A tyrosine just past the end of a strand stands out in this site on ribonuclease P protein component 4 from Halobacteria. Its ring offers a surface for packing, and its hydroxyl a partner for hydrogen bonds. The site also includes hydrophobic strands, a basic helix and part of an acidic tail.

Target sequence: MDIAAERIERLHELARAAATEDDHDRARYYVRLARRVAERNRLALPRKFRRFTCDRCDAYLRPGRNARVRLQDGHVVITCDCGAHARYPYGNDDGNDEASEREDDTP

The binder is a nanobody with this starting sequence: QLQLVESGGGLVQAGGSMRLSCAASGSISNYDMGWHRQAPGKQRELVAAIILGVAAPDDSVKGRFTISRDNTKNTVYLQMNSLKVEDTAVYYCARIELSDSGFYYYWGQGTQVTVSS

Predicted starting complex, target first:
């Protein structure tokens, strides 16, 4: 088990908790710290963490509060209040295959 | 393992309403959830989703369909109003998980919705 990866995971939980309390400055601080830990250790942030972060201003995204979401042409478009956009495919993909089961639902 | 079970489908007249339910065996509160449908001879298509906690219908059903979630019951709903014959399809619930290799879809078995004229 990698200590740096554990630190990044804990920082994700802290960022999520801060954002849930609408403390967006503290959430951004945790996102920035997680990016620094990842850089120092030559790791990438996990996709599940990056998806909740703005690549421009490091906000932890809370759609409806500091970001907007819409569905467009089989893509999700997320717009941060800072003006940055992220798009990713969603839905009408080639996913006729069922996702294989995952481990238990306890994260 | 996660299991998703859809219910609430059936036969309904055009102009009617129907509410679908999707009961999950595990947590849904931190995941994207979606309703998809597949009409005969067509590809499965997204109808509505909860994305990062926010409900968003596809433009094709905006104003008629509403997705919602009850995290205490691990249940996702699709309220369908002003139903049209072209809404006839098998409706699937999905939990969508992003991994480093891409999106994984955990599909339910589907529930048939048939809209008669």
């Amino acid at each position: 088990m990698d200590i740096a990866a554990e630190r990044i995971e804990r920082l994700h939980e802290l960022a999520r908790a801060a954002a849930t309390e609408d403390d967006h400055d503290r959430a951004r601080y945790y996102v920035r710290l997680a990016r620094r830990v990842a850089e120092r250790n030559r790791l990438a942030l996990p996709r599940k963490f990056r998806r909740f972060t703005c690549d421009r201003c490091d906000a932890y995204l809370r759609p409806g509060r500091n970001a907007r979401v819409r569905l467009q042409d089989g893509h999700v478009v997320i717009t941060c209040d800072c003006g940055a956009h992220a798009r990713y495919p969603y839905g009408n993909d080639d996913g006729n295959d069922e996702a294989s089961e995952r481990e238990d639902d306890t994260p | 393992q996660l299991q998703l079970v859809e219910s609430g489908g059936g036969l309904v007249q055009a102009g009617g309403s129907m509410r679908l339910s999707c009961a999950a065996s595990g947590s849904i509160s931190n995941y994207d959830m979606g309703w998809h449908r597949q009409a005969p001879g067509k590809q499965r298509e997204l109808v509505a989703a909860i994305i990062l906690g926010v409900a968003a219908p596809d433009d094709s059903v905006k104003g008629r369909f509403t997705i919602s979630r009850d995290n205490t019951k691990n249940t996702v709903y699709l309220q369908m109003n002003s139903l049209k014959v072209e809404d006839t399809a098998v409706y699937y619930c999905a939990r969508i998980e992003l991994s480093d290799s891409g999106f994984y879809y955990y599909w339910g078995q589907g529930t048939q919705v048939t809209v008669s004229s």

All structures and binding outcomes here are computed rather than measured. Numbering is sequential along each chain, with no antibody scheme, and residues belong to the binder unless assigned to the target.

At the start, that tyrosine, target Y90, meets L46, I51 and I96 and forms a hydrogen bond with D32. Among the binding loops, CDR2 covers the hydrophobic strands, while CDR3 reaches the helix and tail. Each trial edits the template, meaning the best design so far.

## Trial 1: E97H+F103Y

In CDR3, E97 grazes target R102 and F103 rests against target Y88. The thing to know about E97H+F103Y is that it leaves the predicted interaction about the same, so the template stays. The binder shifts, H97 hydrogen-bonds to target R47, and Y103 spreads across target V76, Y88, P89 and Y90. Added contacts need not make a better design.

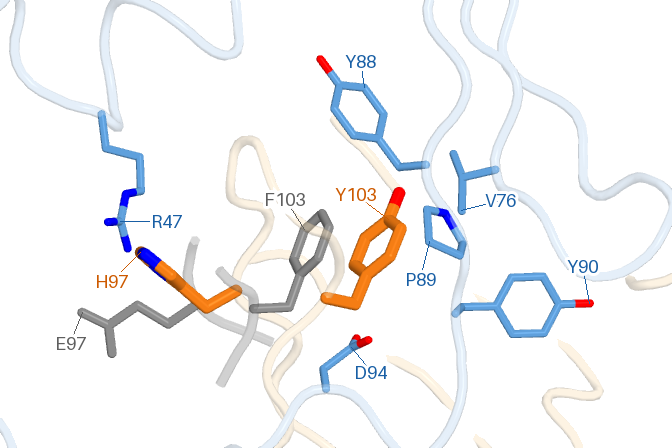
E97H+F103Y near target R47, Y88 and Y90, with the old binder laid onto the new pose, old side chains gray, new ones orange and target residues blue. Here and below, any dashes link polar atoms that lie close in one sampled model; the text counts only contacts that most of the models share.

## Trial 2: L52M+L98D

L52 in CDR2 sits among target R51, F52, P63 and I78, while L98 in CDR3 lies against target R47 and R51. L52M+L98D strengthens predicted binding and becomes the template. M52 keeps the hydrophobic partners. D98 forms salt bridges with both arginines and touches target K48, and F103 also settles against the arginines. A carboxylate probably suits this basic helix better than leucine does, although neither edit is tested alone.

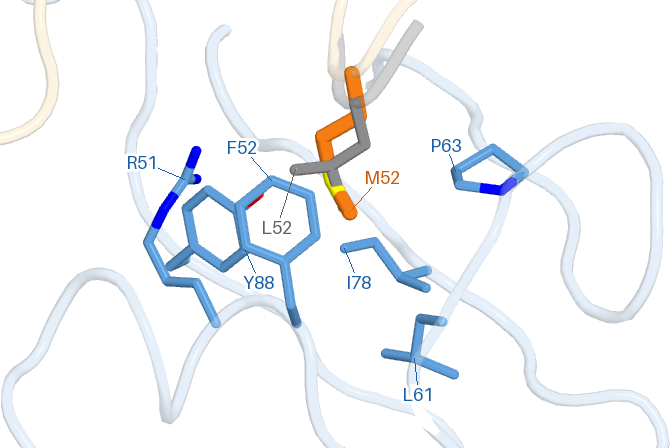
L52M among target R51, F52, P63 and I78.

## Trial 3: I51L+F103K

I51 in CDR2 contacts target V69, L71, V76 and Y90; F103 lies against target R47, R51, Y88 and Y90. The I51L+F103K variant is predicted to bind about as tightly as the template, which stays. L51 retains most of the packing, K103 hydrogen-bonds to the backbone of target P89, and D100 gains a salt bridge with target R50. These polar contacts may offset the lost ring.

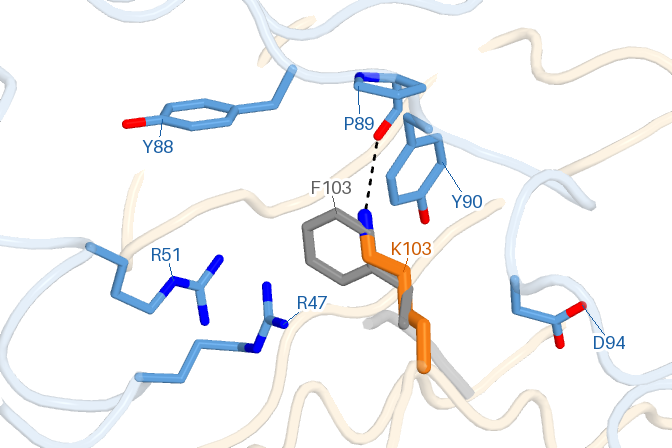
F103K beside target R47, R51, Y88, P89 and Y90.

## Trial 4: A49W+G102Y

A49 in CDR2 brushes target L71 and Y90, and G102 in CDR3 brushes target R47. Our model estimates that A49W+G102Y greatly diminishes binding. No reliable pose emerges, so contacts cannot explain the loss. Large rings may simply not fit where such small residues sit.

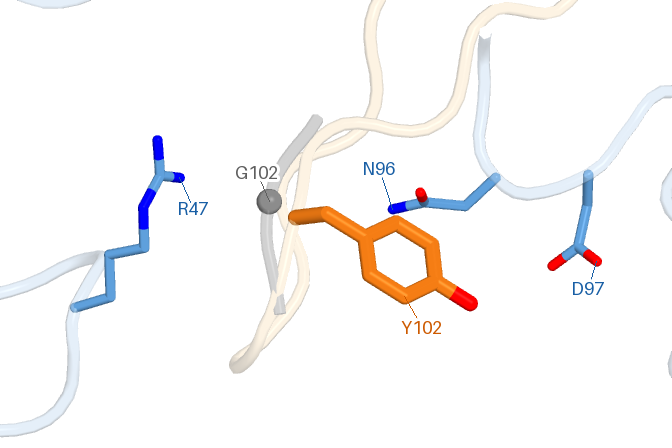
G102Y near target R47, N96 and D97, with the variant laid onto the earlier design's pose.

## Trial 5: A56S+G102Y

A56 in CDR2 only just reaches target L71, as G102 does target R47. The thing to know about A56S+G102Y is that it weakens the modelled interaction. S56 now rests on target L71, Y102 finds no firm partner, and D98 loses its packing against target K48. The loop may need glycine's backbone freedom, though a polar serine beside leucine could also contribute.

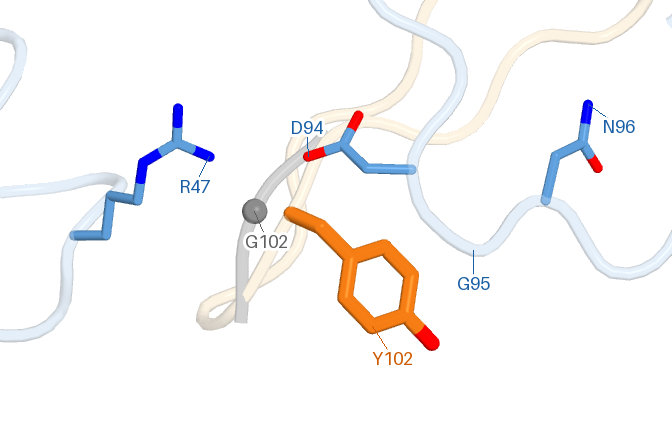
G102Y near target R47, D94, G95 and N96.

## Trial 6: F103N+Y105F

F103 spans the target's arginines and tyrosines, while Y105, also in CDR3, lies along target G91 and N92 and hydrogen-bonds to their backbone. F103N+Y105F weakens predicted binding. The binder moves, N103 makes only glancing contact, and F105 meets target G91 and N96 without those bonds. Losing either the ring at 103 or the hydroxyl at 105 could be responsible.

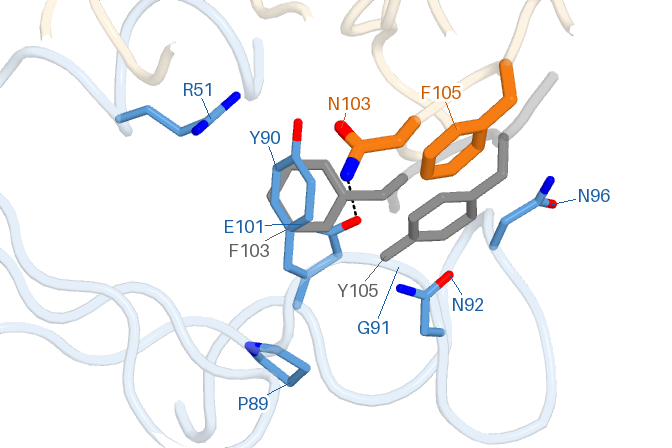
F103N+Y105F beside target R51, Y90, G91, N92 and N96.

## Trial 7: G102E+Y104R

G102 skims target R47, and Y104 in CDR3 has no steady partner. The G102E+Y104R variant is expected to bind less tightly than the template. Neither new charge forms a salt bridge with the target, and Y105 loses its packing on target N92. The contacts explain little, but replacing glycine may again disturb the loop.

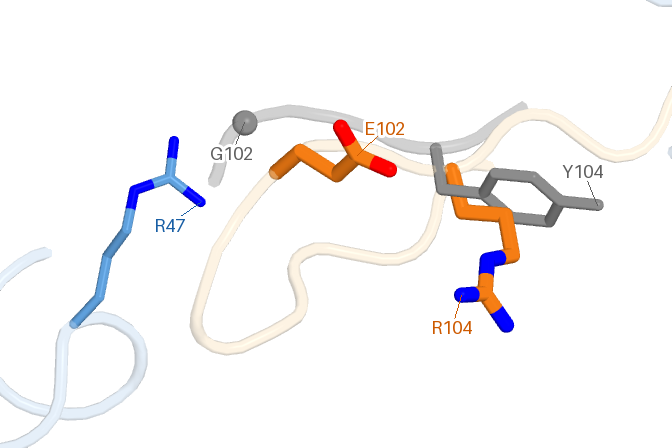
G102E+Y104R with target R47, the old binder laid onto the new pose.

## Trial 8: P57A+Y104E

P57 in CDR2 grazes target L71, while Y104 makes no lasting contact. Our model estimates that P57A+Y104E hardly changes binding, and the template stays. The new residues are just as uninvolved. D58 gains a hydrogen bond to the backbone of target G74, while Y105 loses packing on target N92. Both edited positions appear peripheral.

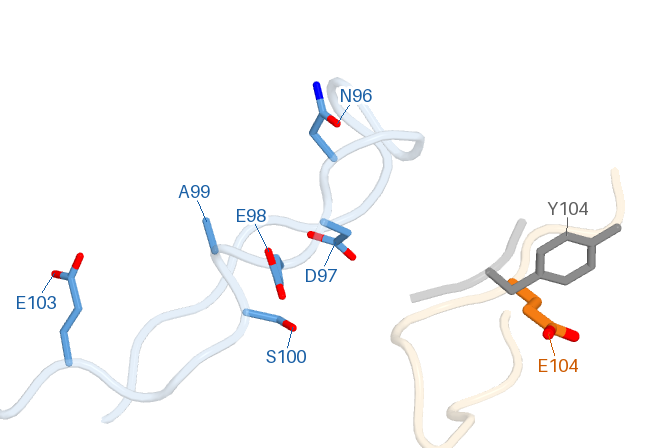
Y104E with target N96, D97, E98 and A99.

## Trial 9: S99W+Y105N

S99 in CDR3 hydrogen-bonds through its backbone to target R47, and Y105 holds target G91 and N92. The thing to know about S99W+Y105N is that it weakens the computed interaction. W99 reaches target R51, V76, I78 and Y88 in a shifted pose, but N105 scarcely meets target G91, and D32 loses target R51 and Y90. The new packing apparently cannot repay the lost polar bonds.

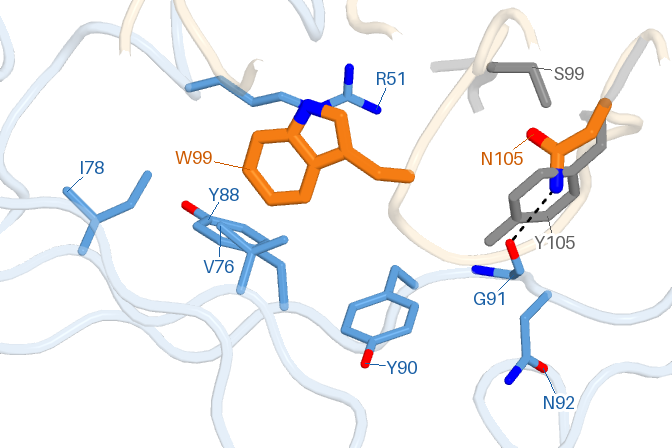
S99W+Y105N near target R51, I78, Y88 and G91, with the old binder laid onto the new pose.

## Trial 10: S101T+F103Y

S101 in CDR3 has no steady contact, whereas F103 meets target R47, R51, Y88 and Y90. S101T+F103Y weakens predicted binding. T101 remains unengaged. Y103 hydrogen-bonds to target R47 but gives up target R51 and Y90, and D98 loses packing against target R51. That trade may be unfavorable, although the even result with F103Y in trial 1 suggests that context matters.

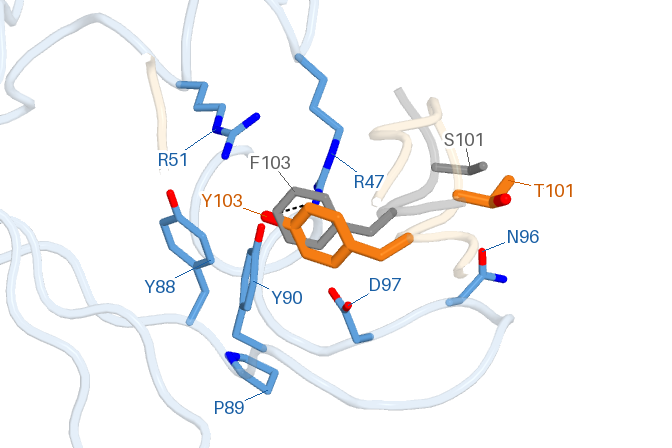
S101T+F103Y with target R47, R51, Y88 and Y90.

## Trial 11: D98N+S101Y

D98 pairs with target R47 and R51, while S101 has no regular partner. The D98N+S101Y variant is predicted to bind less tightly than the template. N98 merely brushes the helix, and Y101 adds no steady contact. Asparagine is nearly the same shape as aspartate, so the missing charge is the likely cause.

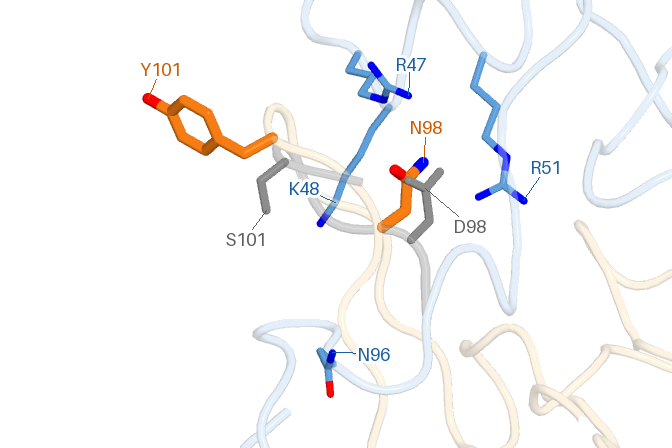
D98N+S101Y with target R47, K48 and R51.

## Trial 12: S101Y+Y104I

Neither S101 nor Y104 steadily touches the target. Our model estimates that S101Y+Y104I leaves binding about the same, so the template stays. The replacements find no partners either. Tolerance of S101Y here supports the inference that D98N causes the loss in trial 11.

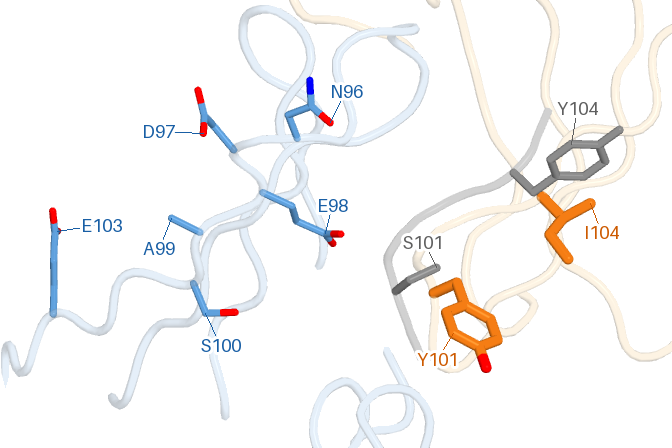
S101Y+Y104I with target N96, D97, E98 and A99.

## Trial 13: D100E+Y106F

In CDR3, D100 hydrogen-bonds to the backbone of target R47, and Y106 has no stable contact in this template. The thing to know about D100E+Y106F is that it leaves the predicted interaction essentially alone, and it is not carried forward. E100 keeps the bond and adds packing on the same arginine, while F106 stays unengaged. Both edits seem to preserve the relevant chemistry.

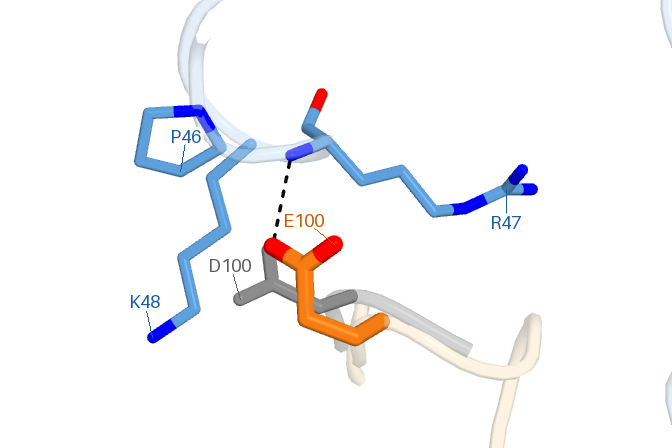
D100E beside target P46, R47 and K48.

## Trial 14: D98R+S101N

D98 bridges target R47 and R51, and S101 lacks a steady partner. D98R+S101N sharply weakens predicted binding. R98 brings positive charge close to target R51, while N101 grazes target P89. The binder shifts, parting D32 from target Y90 and I51 from target L71. Repulsion plausibly explains why reversing this charge costs more than removing it.

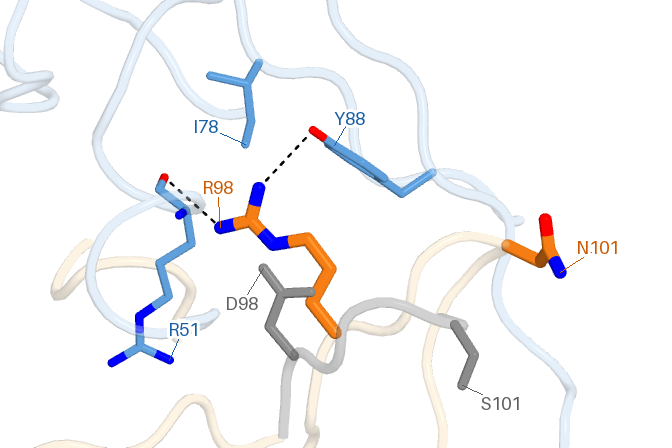
D98R+S101N with target R51, I78 and Y88, the old binder laid onto the new pose.

## Trial 15: D32Y+S99T

D32 in CDR1 forms a salt bridge with target R51 and a hydrogen bond with target Y90; the S99 backbone bonds to target R47. The D32Y+S99T variant is expected to bind far less tightly than the template. In an altered pose, Y32 and T99 only skim those arginines, although D100 gains a salt bridge with target R47. Losing the aspartate that links helix and tyrosine is a likely cause, but the edits are not separated.

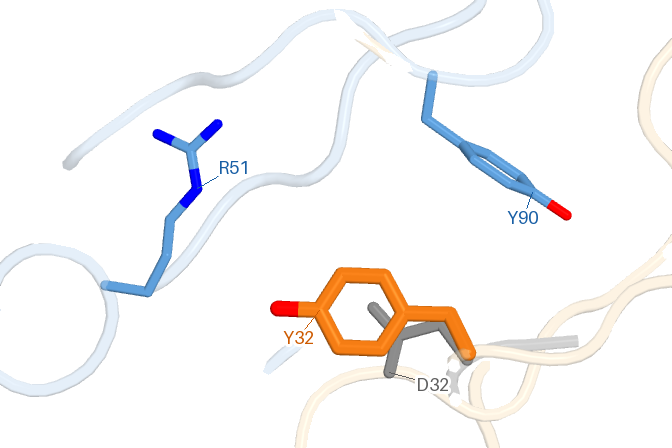
D32Y beside target R51 and Y90.

## Trial 16: I51V+S99T

I51 lies among target V69, L71, V76 and Y90, and S99 makes its backbone bond to target R47. Our model estimates that I51V+S99T boosts binding, and this variant becomes the template. V51 keeps its partners except target L71, and T99 preserves the bond. In the framework, H36 gains a hydrogen bond to the backbone of target Y90, and L46 reaches target G74. The smaller valine may let the binder settle closer, though either edit could contribute. The result also points toward D32Y as the problem in trial 15.

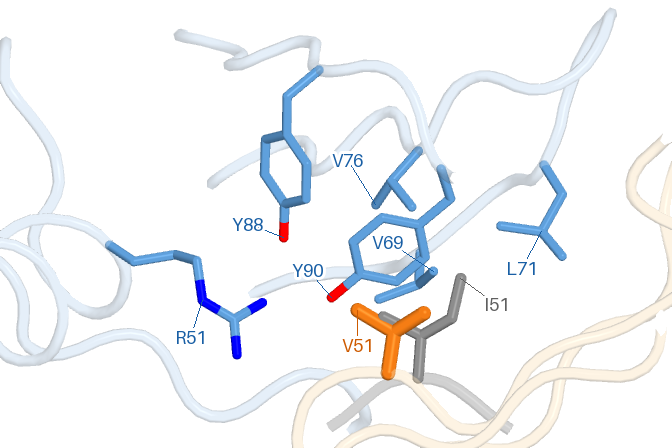
I51V among target V69, L71, V76 and Y90.

## Trial 17: F103W+Y105L

F103 contacts target R47, R51, Y88 and Y90. Y105 now rests on target Y90 and G91, hydrogen-bonding to the latter's backbone. The thing to know about F103W+Y105L is that it greatly weakens the modelled interaction. W103 leaves the arginines for target P89, Y90 and G91, L105 makes only faint contact, and the new framework contacts disappear. Hydrophobic bulk seems a poor substitute for the original shapes and hydroxyl.

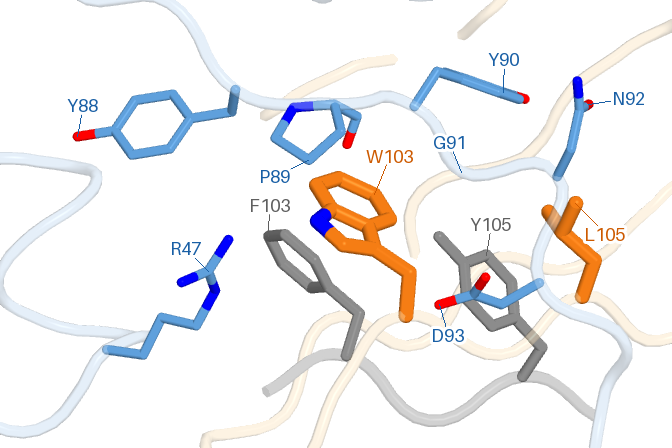
F103W+Y105L beside target R47, P89, Y90 and G91.

## Trial 18: A56I+G102Q

A56 now sits against target L71, and G102 grazes target R47. A56I+G102Q greatly weakens predicted binding. I56 covers target V69, R70 and L71, while Q102 makes only passing contacts. H36, L46 and D58 lose their respective holds on target Y90, G74 and D73. The larger residue at 56 may prop the interface open, and losing glycine may add strain.

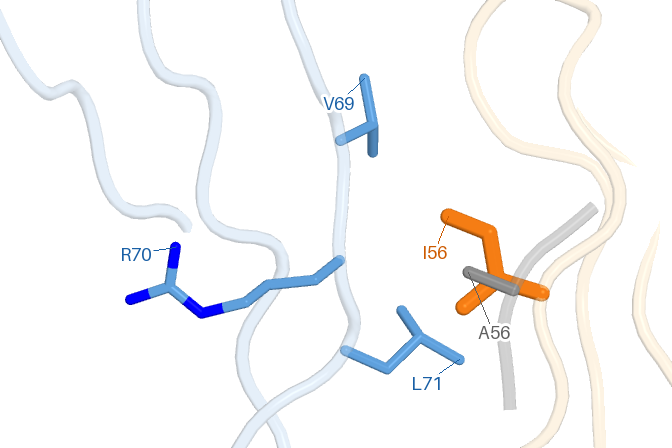
A56I against target V69, R70 and L71.

## What the target asks of a binder

The best design is the template from trial 16, which carries I51V+L52M+L98D+S99T. It is predicted to bind far better than the starting nanobody, with moderate confidence in the modelled interface.

Final sequence: QLQLVESGGGLVQAGGSMRLSCAASGSISNYDMGWHRQAPGKQRELVAAIVMGVAAPDDSVKGRFTISRDNTKNTVYLQMNSLKVEDTAVYYCARIEDTDSGFYYYWGQGTQVTVSS

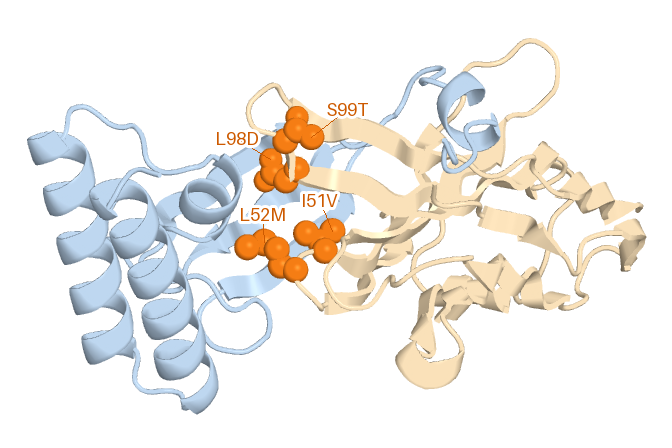
The whole final complex, with the target pale blue, the binder pale orange and side chains that differ from the start as orange spheres.

The predictions favor carboxylates facing the basic helix: D98 against target R47 and R51, and D32 linking target R51 to target Y90. On the hydrophobic surface they favor nonpolar side chains of modest size, namely V51, M52 and A56, supported by framework H36 and L46. In CDR3 they favor T99 with its backbone bond, glycine at 102, and a tyrosine at 105 that bonds to the target backbone. Every variant replacing G102 or Y105 fares worse, though always with a second edit present. Phenylalanine suits position 103, with tyrosine or lysine tolerated in some pairings, while positions 101, 104 and 106 appear to carry little of the interface.

The predictions argue against removing the charge at 32 or 98, and against reversing it at 98. Less certainly, they disfavor bulky residues at 49, 56 and 99, and any extra packing that comes at the expense of the polar bonds around target R51 and Y90.